# Residue Swaps in a Nanobody Against Symbiodinium Kif4

The target is the Kif4 protein from Symbiodinium, and the binder is a nanobody.

Target sequence: MSRAAFRTLGPEDEEEDDPRKHDCKGRLDQREAVFNFKQQKLQTDMEMWFMEAVPEIFGASDSDDLDESLQEDAQAEIIEKICSTGDCEAMRQTLLDWLAQCPDPHRRDDFVGKAVSMALKVNMAGRSQK

Starting binder sequence: QVQLVESGGGLVQPGGSLRLSCAASGFTFSERFMSWVRQAPGEGFEWVSSISKSGRVSDGDSAKGRFTTSRDDAKNTLYLQMSNLQPEDTGVYYCATPSGDSPDDFDFSWGQGTQVTVSS

In silico complex, binder last:
């Protein structure tokens, strides 16, 4: 699972250049651009933060020093999973399971709280677009 | 508050090089990690690279082997040296950093971007 999954984020039914299909022809394009921009920006923010924060909570100086289950591809999978759910407790449990080997439970729990908050914003940005 | 201004974009031929700059103000630059992100026409955002406050660089797939990210804390400036540019690198390039210290509204500030166009 690579970052390509993030780049294909958009309306669920788009298999064409879908920015131009709503009732006022240009309105879909504008609405989808706004939807994709806000949700995509927030998810990109989350990805950038994970890349910095995950090595820190494991005491690593570089993500390349982490177990492969914690590196960029796995981070992208976890981010997509938690951003697609609207249930905070499910997000939290997914993150706690993923980070079960973290040696510092205080840093882990702080990271999880922030990650859930960010994932909620990403999820809500996807819902408010209609 | 956080202000980021990208510059250095332009039109280049395939195989060419560009150096982008991001001038930062409104925060303590040396204490924050910085990132480059790009958006190709009609596509979503793609993370390009990040550099930690200590200078540790993380590269995305598009940057490996072709782009070099650096920072100059004395000048509050982030750089992206791009080489061997291809048409697929065309897009708007943004720098980004966490917006601030609010625990309840953690997101990133992005600049307005600089256009890079790779065309023969």

Every structure and every binding outcome described here was computed from modeled complexes of the two proteins, not measured. Residue numbers simply count along each chain shown, so they do not follow an antibody numbering scheme.

## Phe108 and Ser35, around the target's Met48

The Phe108→Leu form of the binder was predicted to grip the target much less tightly, so the starting design remained the running best. Phe108 sits in CDR3. Its backbone hydrogen-bonded to the target's Lys41 and Asp45, while its ring packed against Asp45, Met48 and Trp49. With leucine there, the model no longer settled on a trustworthy arrangement, so no new contacts can be read. Leucine is also greasy but has no aromatic ring, and the loss of that flat surface beside Met48 and Trp49 is a likely reason for the drop.

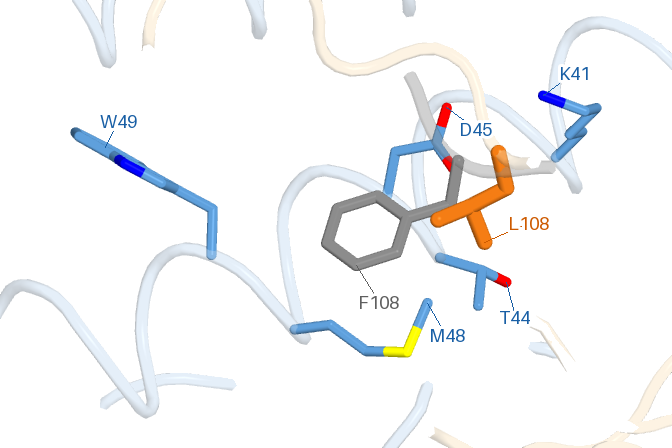
Close-up of Phe108→Leu, with the old side chain in gray, the new one in orange and the target's Lys41, Thr44, Asp45, Met48 and Trp49 in blue. Dashes in these pictures mark polar contacts in a single prediction; the description keeps to bonds found in a majority of the models.

Scoring Ser35→Gly suggested much poorer binding to the target, and the swap was not kept. Ser35 lies in CDR1, where its small side chain rested on the target's Met48. Glycine has no side chain to make that contact, and the variant's placement on the target could not be modeled with confidence. A small gap left under Met48 may be part of the explanation, though losing one modest contact seems little to set against so large a predicted fall.

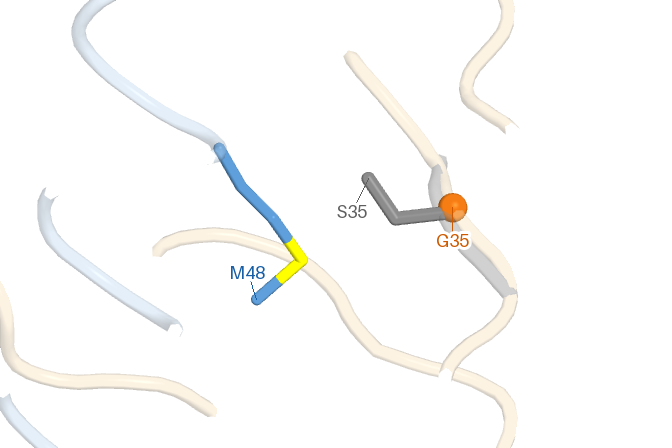
Close-up of Ser35→Gly, laid onto the earlier design's pose, with the target's Met48.

If the binder was given Ser35→Tyr, it was predicted to bind the target much worse, and the starting design again carried forward. This swap went the other way in size, putting a bulky aromatic ring where serine had touched Met48. The model again gave no dependable pose. Tyrosine probably needs more room than this spot offers. Taken with the glycine result, this hints that position 35 tolerates only a narrow range of sizes.

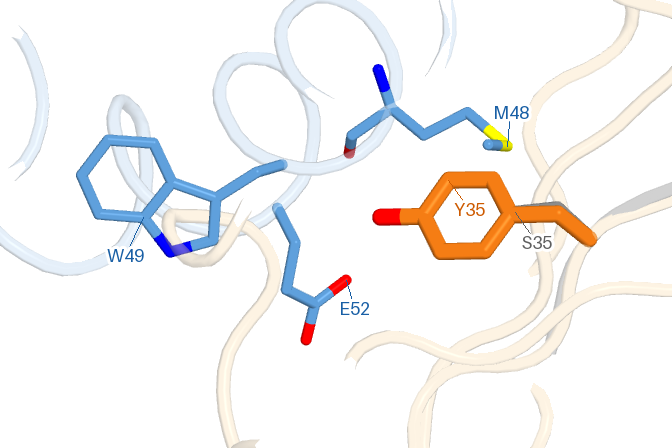
Close-up of Ser35→Tyr, laid onto the earlier design's pose, with the target's Met48, Trp49 and Glu52.

## CDR2 and CDR3, near Glu52 and Trp49

On this prediction, Ser52→Val would make binding much weaker, so it was dropped. Ser52 is in CDR2, and in the starting design it only grazed the target's Glu52. Valine replaced a small polar group with a greasy one next to an acid, which is a poor chemical match. Even so, the original contact was so slight that it does not account for the size of the predicted loss, and the variant's own pose was too uncertain to help.

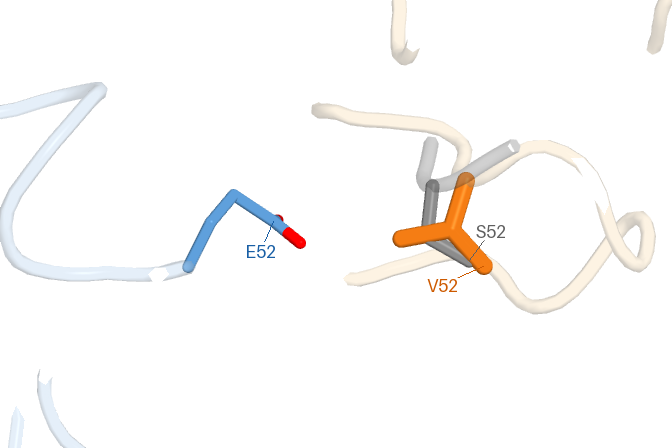
Close-up of Ser52→Val, with the target's Glu52.

For this binder, Phe33→Lys + Ser58→Arg + Phe106→Leu was predicted to help binding, and the three swaps together became the running best. In CDR1, Phe33 had packed on the target's Met48, Trp49 and Glu52. Lys33 instead formed a salt bridge with Glu52 and hydrogen-bonded to the backbone of Met48. In CDR2, Ser58 had made no steady contact, whereas Arg58 formed salt bridges with Asp62 and Glu72. In CDR3, Leu106 kept Phe106's packing on Trp49 and Met118 and added Lys114.

The binder also shifted on the target. Phe45 gained packing on Thr44, while Ser35 eased away from Met48 and Arg56 stopped packing on Asp62. New positive charges facing acids probably contributed, but with three swaps made at once, none can claim the gain.

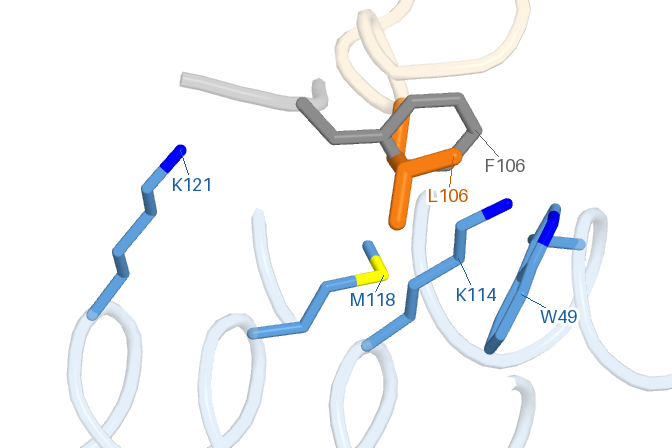
Close-up of Phe106→Leu, with the target's Trp49, Lys114, Met118 and Lys121.

The Pro103→Val variant showed unchanged predicted binding, so proline stayed. Pro103, in CDR3, had only brushed the target's Lys114, and Val103 only brushed Trp49. One faint contact was traded for another, which fits the flat result. Valine is greasy, but here it was probably too small to reach a useful surface.

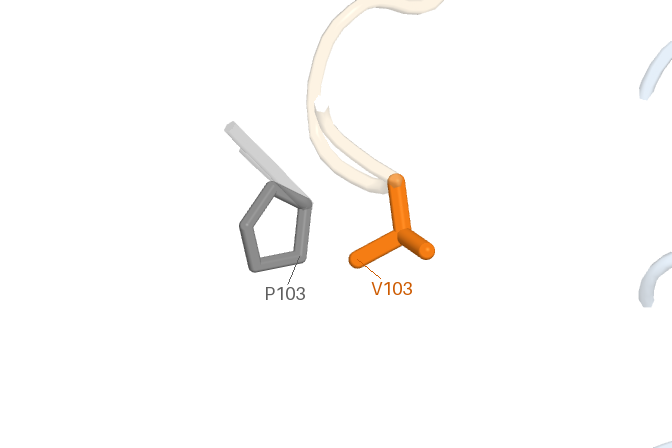
Close-up of Pro103→Val, where no target residue is close enough to be drawn.

The Ser35→Lys + Leu106→Val + Phe108→Ile form of the binder was predicted to grip the target far less tightly, and none of the three was kept. Before the change, Ser35 lightly touched Met48, Leu106 packed on Trp49, Lys114 and Met118, and Phe108 held Lys41 and Asp45 through its backbone while packing on Asp45 and Met48. Afterward, the model offered no reliable pose for any of these positions. The trial put a long charged chain at a tight spot, trimmed a greasy contact and removed an aromatic ring, so the loss cannot be assigned to any one of them.

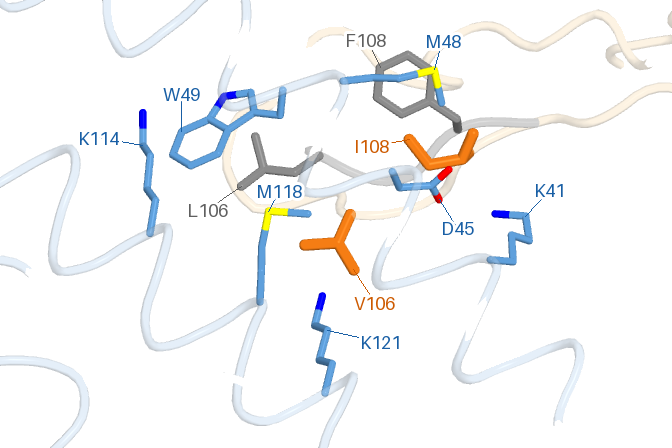
Close-up of Phe108→Ile and Leu106→Val, laid onto the earlier design's pose, with the target's Lys41, Asp45, Met48, Trp49, Lys114, Met118 and Lys121.

## Arg58 in CDR2 and the CDR3 loop

Scoring Arg58→Met suggested essentially unchanged binding to the target, and the running best kept its arginine. Arg58 had formed salt bridges with the target's Asp62 and Glu72. Met58 lost both and only skimmed Met51 and Glu72, while the binder shifted slightly in its seat. Two salt bridges disappeared at no clear predicted cost, perhaps because charge pairs exposed to water often add little net strength.

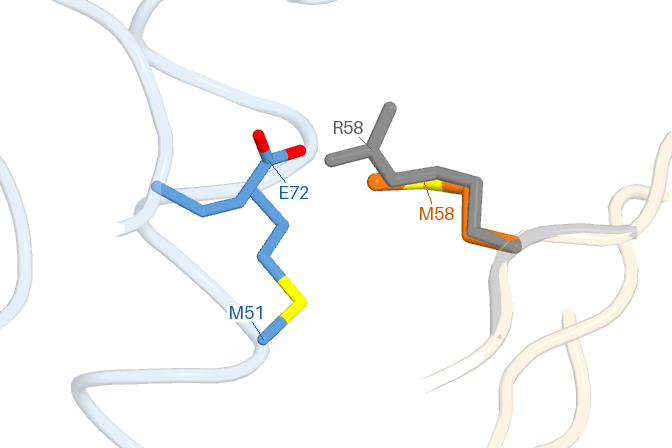
Close-up of Arg58→Met, with the old binder laid onto the new pose and the target's Met51 and Glu72.

If the binder was given Phe108→Gly, it was predicted to bind the target much worse, so phenylalanine stayed. This variant is informative because the backbone hydrogen bonds to the target's Lys41 and Asp45 survived, while the side-chain packing on Asp45 and Met48 vanished. The pose moved, Leu106 lost its packing on Trp49, and Pro103 gained a backbone hydrogen bond to Lys121. The backbone bonds were evidently not enough in this model, and the missing ring is the likeliest cause.

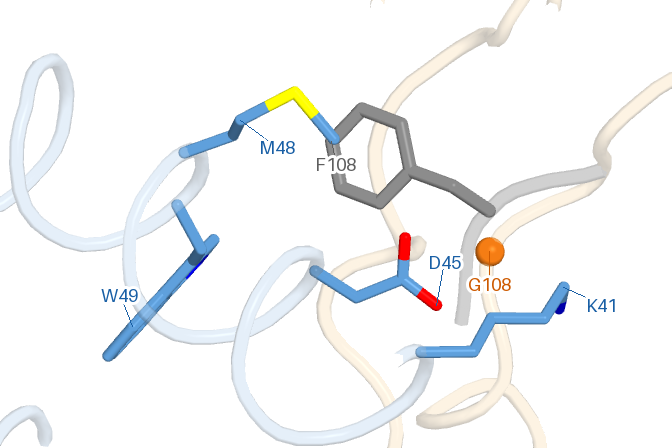
Close-up of Phe108→Gly, with the target's Lys41, Asp45, Met48 and Trp49.

On this prediction, Pro103→Thr + Asp107→Phe + Phe108→Pro would make binding much weaker, and all three swaps were set aside. Thr103 made no steady contact. Phe107 replaced an acid that had sat uncomfortably near the target's Asp45, and it packed on Leu42, Asp45, Met118 and Lys121. Pro108 still packed on Asp45 and Met48 but lost the backbone hydrogen bonds to Lys41 and Asp45. As the pose shifted, Lys33 lost its bond to Met48's backbone and Val37 its packing on Thr44. The new contacts at 107 did not rescue the variant, and the loss of the aromatic ring at 108 may have weighed against it, though the trial cannot separate the three effects.

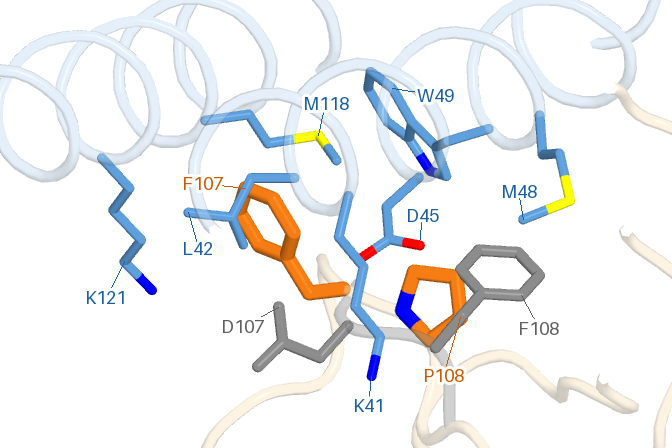
Close-up of Phe108→Pro and Asp107→Phe, with the target's Lys41, Leu42, Asp45, Met48, Trp49, Met118 and Lys121.

For this binder, Arg58→Ser was predicted to be binding-neutral, and Arg58 was retained. Serine gave up the salt bridges with the target's Asp62 and Glu72 and made no steady contact in their place. This matches the methionine result: in this setting, the charge at 58 appeared to be worth little. It also suggests that Arg58 was not the main source of the earlier three-swap gain.

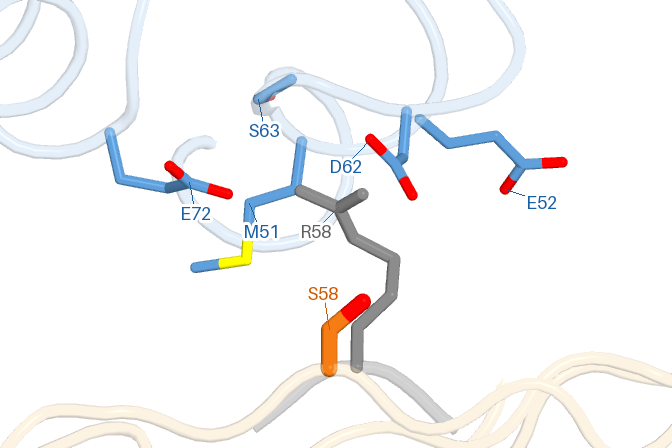
Close-up of Arg58→Ser, with the target's Met51, Glu52, Asp62, Ser63 and Glu72.

## CDR3 against Glu52 and Glu56

The Pro98→Arg variant showed better predicted binding and became the running best. Pro98, in CDR3, had made no steady contact. Arg98 packed on the target's Glu52 and formed a salt bridge with it. The pose shifted too: Arg56 regained packing on Asp62 and paired with Asp64, and Asp107 moved away from the like-charged Asp45. In exchange, Lys33 lost its bond to Met48's backbone and Trp47 its packing on Met48. As a single swap, this one owns its gain, most plausibly through the new positive charge facing an acid.

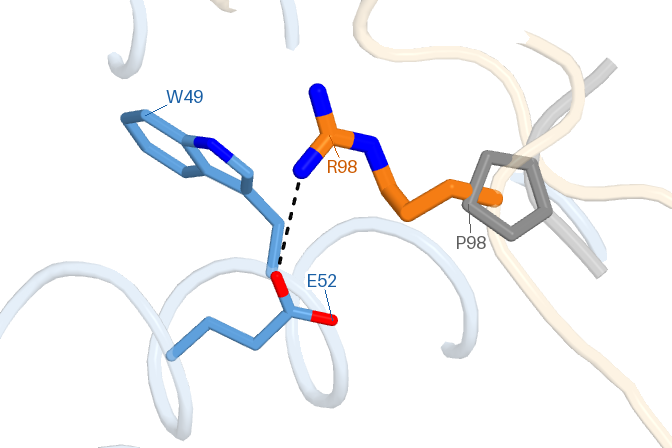
Close-up of Pro98→Arg, with the target's Trp49 and Glu52.

The Pro103→Leu form of the binder was predicted to grip the target more tightly, and it replaced the running best. In that design, Pro103 had hydrogen-bonded to the target's Lys114 through its backbone. Leu103's backbone bonded to Trp49 instead, and its side chain packed on Glu52 and Glu56. The gain probably reflects the larger side chain, which covered more of the target than proline did.

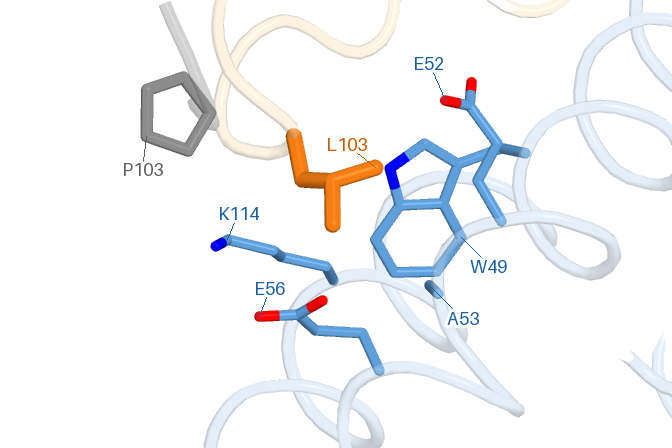
Close-up of Pro103→Leu, with the target's Trp49, Glu52, Ala53, Glu56 and Lys114.

Scoring Arg98→His suggested much poorer binding to the target, so arginine stayed. Arg98 had held the target's Glu52 in a salt bridge, whereas His98 merely brushed it. Losses spread to CDR2, where Arg56 let go of Asp64 and Arg58 stopped packing on Ser63. Histidine is shorter than arginine and mostly uncharged at neutral pH, so it was probably a weak substitute opposite an acid.

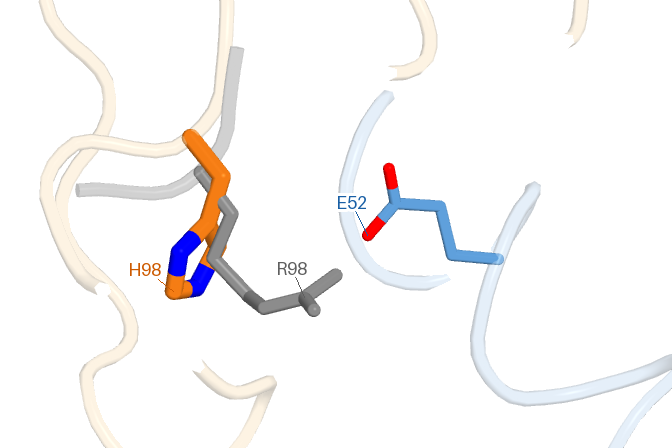
Close-up of Arg98→His, with the target's Glu52.

If the binder was given Leu103→Ile, it was predicted to bind the target no differently, and leucine was kept. Ile103 preserved the backbone hydrogen bond to Trp49 and the packing on Glu52 and Glu56, adding a touch on Ala53. The two side chains are the same size and equally greasy, which fits the even result.

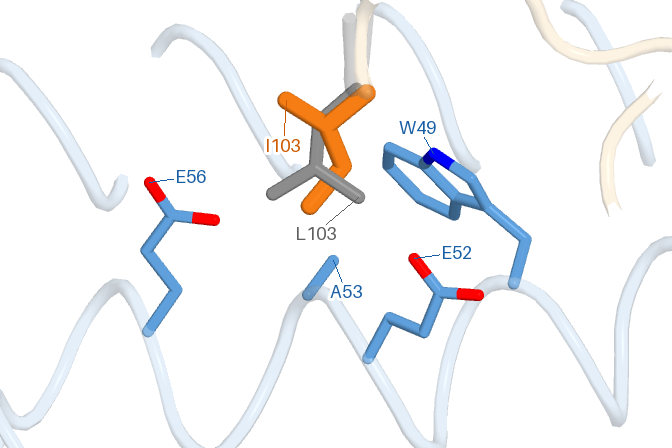
Close-up of Leu103→Ile, with the target's Trp49, Glu52, Ala53 and Glu56.

## Arg56 in CDR2, beside Asp62 and Asp64

On this prediction, Arg56→His would make binding no different, so arginine remained. Arg56 had packed on the target's Asp62 and Asp64 and formed salt bridges with both. His56 still packed on Asp62 and hydrogen-bonded to Asp64. Keeping a polar link to this acidic pair may have been enough.

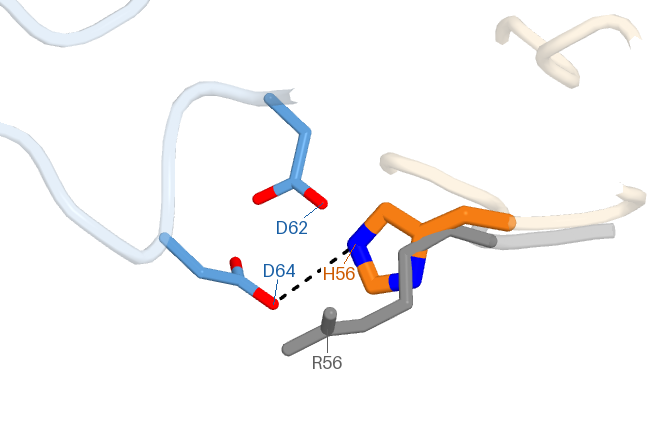
Close-up of Arg56→His, with the target's Asp62 and Asp64.

## The overall best design

The best design overall was the one reached with Pro103→Leu. It carries Phe33→Lys, Ser58→Arg, Pro98→Arg, Pro103→Leu and Phe106→Leu, and its predicted improvement over the start is large.

Final binder sequence: QVQLVESGGGLVQPGGSLRLSCAASGFTFSERKMSWVRQAPGEGFEWVSSISKSGRVRDGDSAKGRFTTSRDDAKNTLYLQMSNLQPEDTGVYYCATRSGDSLDDLDFSWGQGTQVTVSS

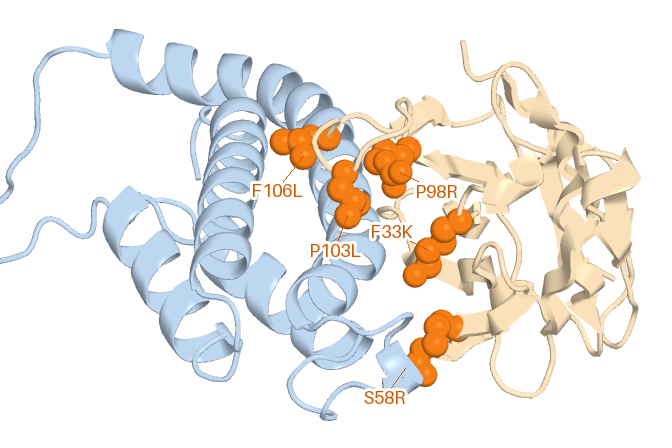
The whole final complex, with the target in pale blue, the binder in pale orange and the side chains that differ from the start as orange spheres.

## What this target wants from a binder

The predictions favor an aromatic anchor at 108, set against the target's Asp45, Met48 and Trp49. Leucine and glycine each failed there alone, and isoleucine and proline failed in company. Position 35 favors serine: glycine and tyrosine both fared badly, as did lysine within a triple swap. Ser52 is also best left alone, at least where valine is concerned, though the contacts do not show why.

The target's acids reward positive charge selectively. Arginine at 98, facing Glu52, has the clearest support, and histidine could not stand in for it. At 56, arginine or histidine served equally well beside Asp62 and Asp64. At 58, arginine proved dispensable when tested. Lys33 suits Glu52 on paper, but it was only ever tried alongside other swaps.

At 103, leucine or isoleucine is favored for covering Glu52 and Glu56, while valine, tested before Arg98 was in place, gained nothing. Leucine at 106 packs well on Trp49, Lys114 and Met118, though its own share of the gain is unproven. The things to avoid are losing the ring at 108, changing the size of residue 35 and weakening the charge at 98. A new salt bridge should not be assumed to strengthen binding merely because it forms.